The target is a MarR/EmrR family transcriptional regulator from Eubacteriales.

Target sequence: MYTIDNMNSKLYIDRLPRKLLNVINHFNETDKKARNFGTDTVLHLSEIHLIEFIGNNENLSVSEIARRRNVTKGAISQTLIRLEDKKLVIKALNSKNKSQIIISLTEKGWIAYCQHKKYHENINKIILSCINGKSERDINTIYSFLNKLEKLF

Starting binder sequence: SLEELFDYYLNKFWEVQDENGLDLKDYAKLFKYYMKLKRAVKNGDDEEVREYYDKLYEAYKDKFSDTKDPGELKMKDAFGEFFEEFYEEFFER

The two are predicted to dock like this:
Amino acid sequence: MYTIDNMNSKLYIDRLPRKLLNVINHFNETDKKARNFGTDTVLHLSEIHLIEFIGNNENLSVSEIARRRNVTKGAISQTLIRLEDKKLVIKALNSKNKSQIIISLTEKGWIAYCQHKKYHENINKIILSCINGKSERDINTIYSFLNKLEKLF
Amino acid sequence: SLEELFDYYLNKFWEVQDENGLDLKDYAKLFKYYMKLKRAVKNGDDEEVREYYDKLYEAYKDKFSDTKDPGELKMKDAFGEFFEEFYEEFFER
Repeated sequence: MYTIDNMNSKLYIDRLPRKLLNVINHFNETDKKARNFGTDTVLHLSEIHLIEFIGNNENLSVSEIARRRNVTKGAISQTLIRLEDKKLVIKALNSKNKSQIIISLTEKGWIAYCQHKKYHENINKIILSCINGKSERDINTIYSFLNKLEKLF
Repeated sequence: SLEELFDYYLNKFWEVQDENGLDLKDYAKLFKYYMKLKRAVKNGDDEEVREYYDKLYEAYKDKFSDTKDPGELKMKDAFGEFFEEFYEEFFER
């Protein structure tokens, strides 16, 4: 004999994997959409994330950017070429080491940086609204579940 | 803390911008120097703090010298409040 609590638990267990997959797929589709972030050009995810990094760490060389992001210099160089073509970054000689090229944001790049930051603050507010009113126990359960999934992938 | 002050006013600038239909592109120089000032404070580099404070203040004066639009005046007031609180928190210590 099933109780109401037992039936509800079985229903959620059976549907939870599909719900999680749907959330992931919706997020991935949103990320594939081109975004301007307050500029007159389309920015891919790798481009806006590099803008964020450069804005937080100006005047680094390509080698240092690649090292801190744990990616190849070639990958960083390719993204920087696209950002330079879009007039979002500039390359300059280091005044203290004239053999070194350093990377900074243009004013247009700072617009993209700020809009991306605003976008993330809005997403944070949405996520927090989804857990508003939940008990500490419920929040800990959600966090533990997500933490276990993160470690598996 | 100074980090909380910067986060509070950044959000306030977003709110003023949204509520008054302001174009963020018109404030690019202000936001550039605001973020550079924030980093200088985080790094503990007092010379950079003074440099970017001065540059931010000059950009503020230039941007708002002839402002009469009510929405832009609200942005001017928000930056003005930031300057007053930052000065008290950083320079009067």

All structures and effects on binding here are a model's predictions, plausible but unmeasured.

Round 1 substitutes D18H, L24V, K25H and R39Y in the binder. D18 forms a salt bridge with target K118, L24 and K25 rest on target Q115 and I111, and R39 grazes target G55. For this variant, predicted association is strongly disfavored relative to the starting sequence, which remains the working design. The model cannot place the binder reliably, so no contacts explain the loss.

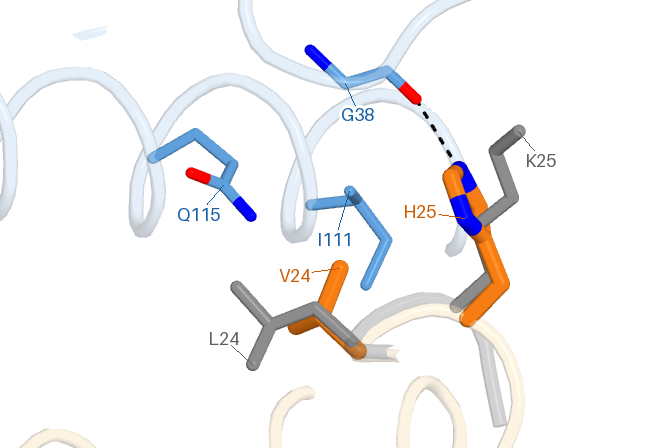
K25H and L24V near target G38, I111 and Q115, with old side chains gray, new ones orange and target residues blue. Throughout, dashed lines are the polar contacts of just the one model drawn; only those that persist from model to model count as bonds in the text.

Round 2 logs K32M and N43D. K32, on helix 2, lies against target W110, while N43 has no stable contact. Predicted affinity: improved, and both substitutions are kept. M32 touches target E107 and W110, and its uncharged, flexible chain probably suits the indole ring, though N43D may contribute.

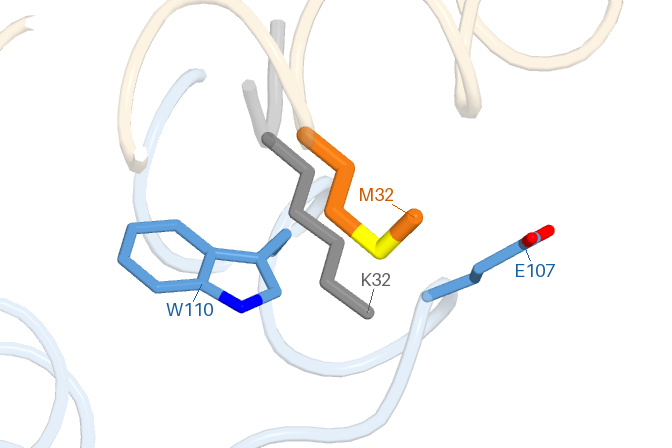
K32M with target E107 and W110.

Round 3 makes L10F on helix 1 and F31L on helix 2. L10 meets target K117, and F31 brushes target C114. Basically, the pair pushes predicted binding upward and joins the working design. F10 spreads across target C114, K117 and K118, while L31 lightly touches target I111 and C114. Binder N11 gains a hydrogen bond to target K118 as D18 loses its salt bridge. The ring plausibly helps by covering the lysines' hydrocarbon stems.

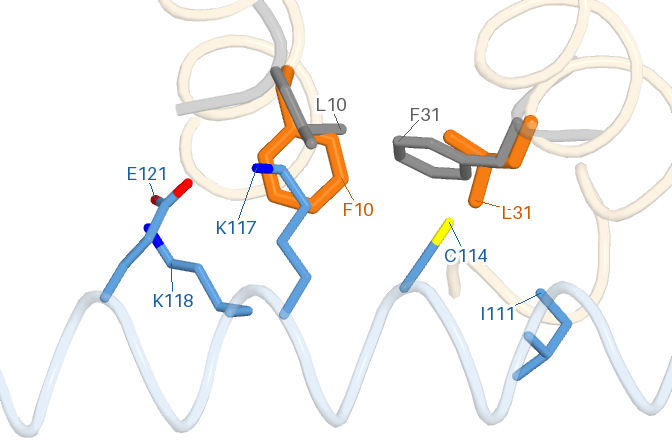
L10F and F31L with target I111, C114, K117, K118 and E121.

Round 4 enters F10D and W14I. Both old rings sit on target C114 and K118. Predicted verdict: a greatly impaired binder, not kept. The pose shifts, D10 finds no lasting partner, and I14 lies against target E121. Removing both rings likely strips helix 1 of its nonpolar anchor.

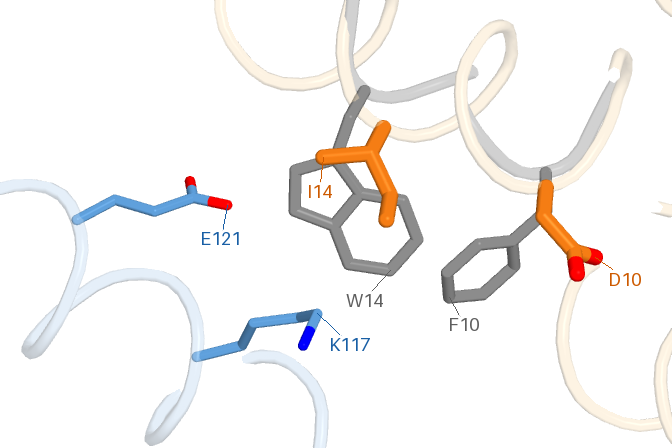
W14I and F10D with target K117 and E121, the old binder overlaid on the new pose.

Round 5 tries M35Q and K38E. M35 covers target W110, Y113 and C114, and K38 sits near the like charge of target K117. Predicted association is on par with the working design, which stands. Q35 retains the packing and hydrogen bonds to target K117, with which E38 forms a salt bridge. The cost of taking these polar groups out of water may cancel the benefit.

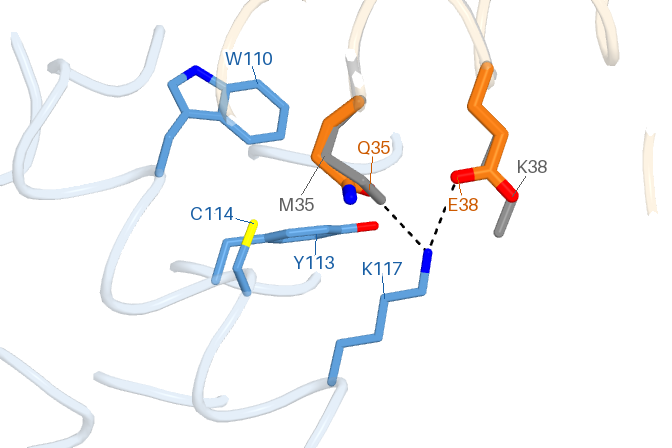
M35Q and K38E with target W110, Y113, C114 and K117.

Round 6 logs W14F and A28G. W14 contacts target C114, Q115 and K118, and A28 contacts target E107 and I111. Predicted affinity: improved, so both carry forward. F14 keeps the same partners, G28 hardly touches the target, and binder L24 and L31 settle onto target Q115 and C114. Less bulk may let the helices sit closer.

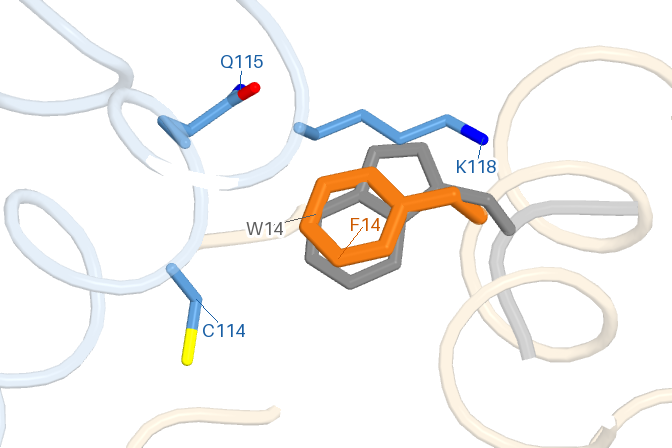
W14F with target C114, Q115 and K118.

Round 7 makes F10Q and R39Y. F10 now spans target C114, K117, K118 and E121, while R39 skims target E58. The pair pushes predicted binding sharply downward and is dropped. Y39 hydrogen bonds to target N56 and Y113 and packs against target W110, but Q10 only brushes target K117 and E121. Losing the ring's coverage may outweigh the new bonds.

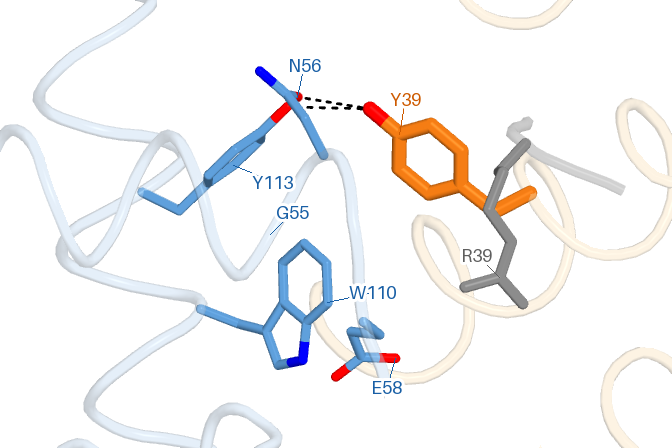
R39Y with target G55, N56, E58, W110 and Y113.

Round 8 enters F14Y, K25R, L31M and K36T. F14 and L31 share target C114, K25 touches target D40, and K36 forms a salt bridge with target E58. Predicted verdict: a much weaker binder, set aside. Y14 and M31 both leave target C114, R25 moves to target G38, and T36 trades the bridge for contact with target W110. The lost packing and charge pair are both plausible causes.

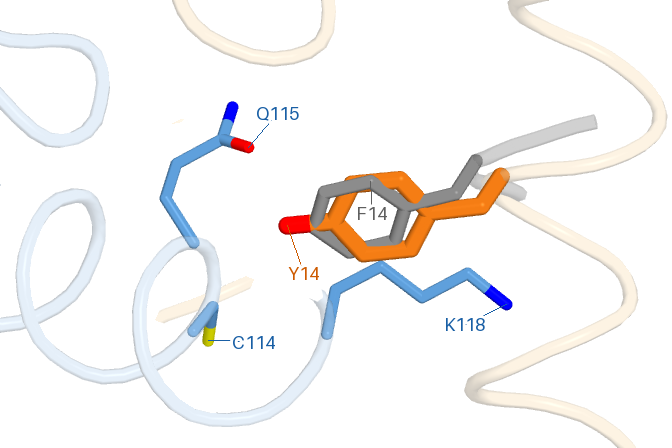
F14Y with target C114, Q115 and K118.

Round 9 tries D18E, K25M, E48K and P70E. Only K25 has a steady contact, with target D40. Predicted association is favored over the working design, and all four are adopted. M25 lies against target T39 and K108, and binder L31 adds target I111. Removing a positive charge beside target K108 may help, although the other substitutions could act through the fold or overall charge.

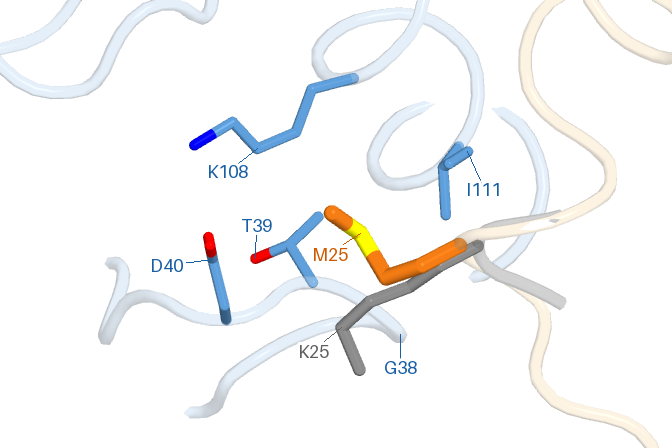
K25M with target G38, T39, D40, K108 and I111.

Round 10 logs G21N in a loop and F86L on helix 4, where neither old residue holds a contact. Predicted affinity: maintained, and the working design stays. The new residues also make no stable contact, which probably explains the tie.

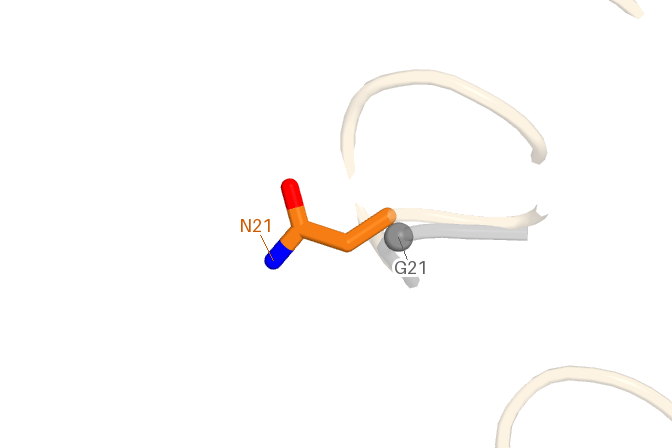
G21N, with no target residue close enough to draw.

Round 11 makes N20Y on helix 1 and E88K on helix 4, replacing residues without regular target partners. Basically, predicted binding goes nowhere, and neither is kept. Y20 and K88 find no partners either, and binder L24 regains target Q115 to no evident benefit.

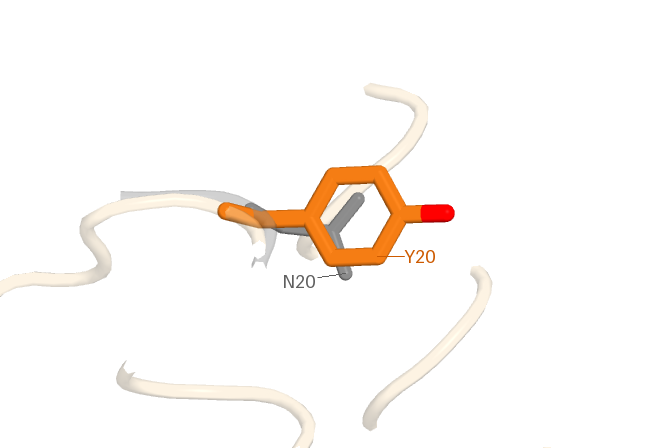
N20Y, with no target residue near enough to show.

Round 12 enters N11T and M32Y. N11 hydrogen bonds to target K118, and M32 rests on target E107 and W110. Predicted verdict: a severely impaired binder, discarded. T11 merely grazes target K118, E121 and K125, and Y32 keeps only target W110. Threonine may be too short for the bond, and tyrosine too rigid to follow methionine's path.

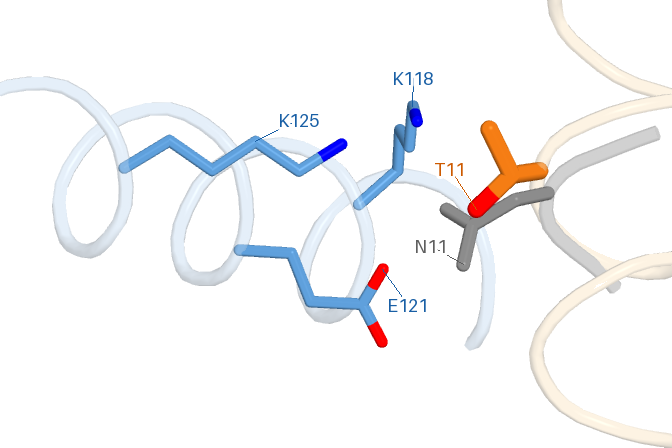
N11T with target K118, E121 and K125.

Round 13 tries G28N and R39T. G28 is scarcely in contact with target E107 and I111, while R39 now lies along target N56 and hydrogen bonds to its backbone. Predicted association is strongly disfavored, so the working design stands. N28 hydrogen bonds to target E107, but T39 has no steady partner and binder L31 loses target I111 and C114. Added bulk at 28 may prop the helix away, compounding the loss of arginine's reach.

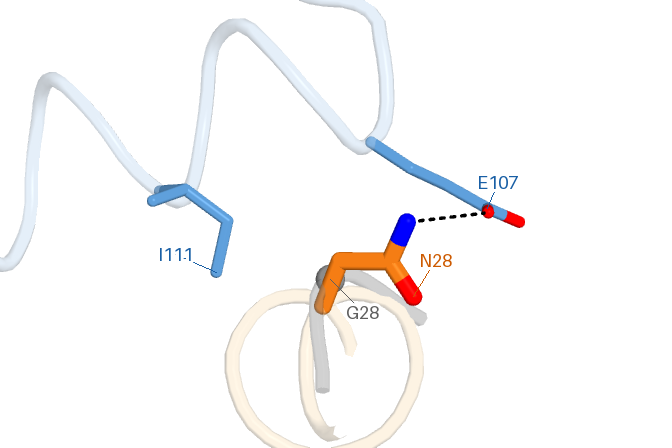
G28N with target E107 and I111.

Round 14 logs F10M and R39K, replacing the ring over target C114, K117, K118 and E121 and the arginine on target N56. Predicted affinity: worsened, and neither is kept. M10 only skims target C114, and K39 holds no contact. Greasiness and positive charge alone seem poor replacements for the flat ring and guanidinium group.

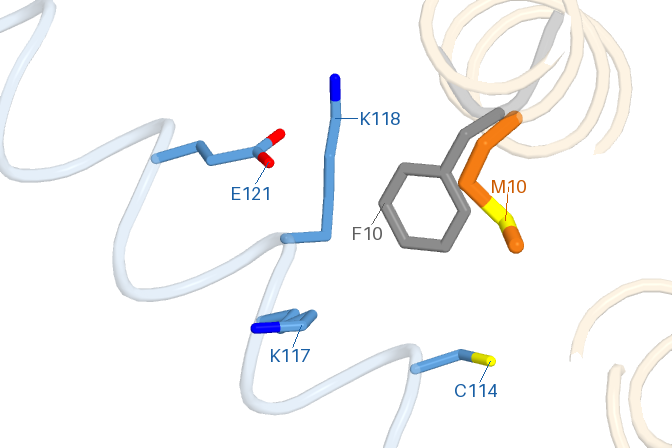
F10M with target C114, K117, K118 and E121.

Round 15 makes F10V and R39E, giving up the same contacts. This pushes predicted binding steeply downward, and the pair is dropped. Neither new residue engages the target, and binder N11 and L31 lose their contacts too. Valine is probably too short, and glutamate cannot donate arginine's hydrogen bond.

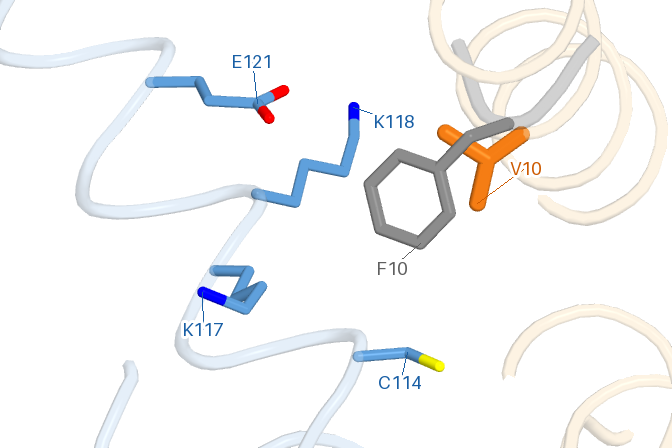
F10V with target C114, K117, K118 and E121.

Round 16 enters N11H and G28K. N11 bonds to target K118, and G28 sits lightly by target E107 and I111. Predicted verdict: an impaired binder, not kept. H11 bonds to target E121 instead, and K28 packs against target E107 and I111 while binder L31 loses target C114. Bulk at 28 again may hold the helix off.

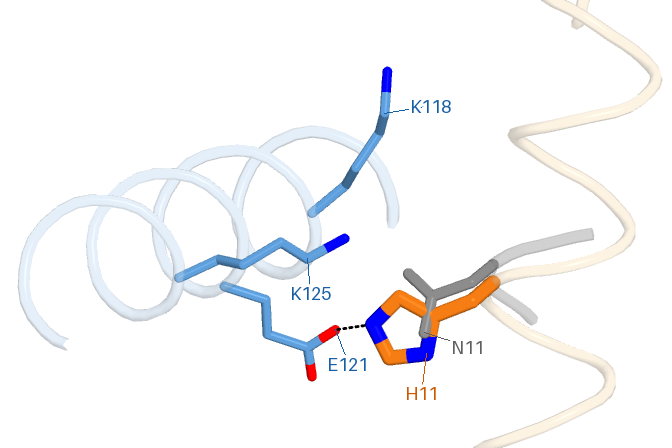
N11H with target K118, E121 and K125.

The best design comes from round 9 and carries L10F, W14F, D18E, K25M, A28G, F31L, K32M, N43D, E48K and P70E. It is predicted to bind far better than the start, with a confidently modelled interface.

Final binder sequence: SLEELFDYYFNKFFEVQEENGLDLMDYGKLLMYYMKLKRAVKDGDDEKVREYYDKLYEAYKDKFSDTKDEGELKMKDAFGEFFEEFYEEFFER

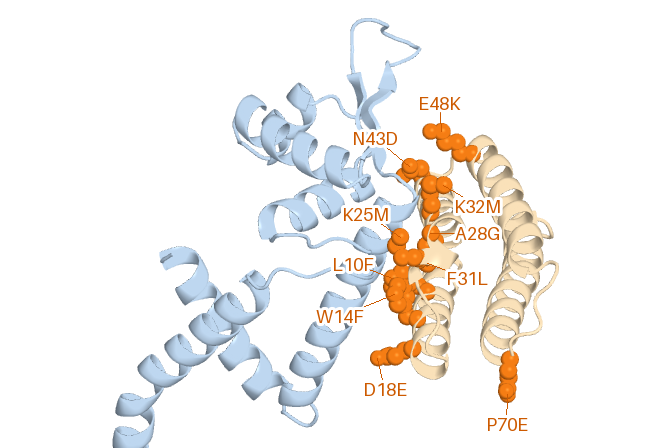
The final complex, with the target pale blue, the binder pale orange and side chains that differ from the start as orange spheres.

Substitutions always came in groups, so preferences at single positions are inferences. On binder helix 1, the predictions favor phenylalanines at 10 and 14, covering target C114 and the neighboring lysine stems, with N11 bonding to target K118. On helix 2, they favor flexible nonpolar side chains: M25 on target T39 and K108, L31 on target I111 and C114, M32 on target E107 and W110, and M35 on target W110, Y113 and C114. Glutamine is tolerated at 35 alongside K38E. Glycine at 28 appears to leave room for a close fit, while K36 and R39 reach target E58 and the backbone of target N56.

The predictions argue against giving up the ring at 10, adding bulk at 28, or replacing N11 or R39. They also disfavor the variants with isoleucine or tyrosine at 14 or tyrosine at 32, and show no reward for new polar bonds that come at the expense of nonpolar packing.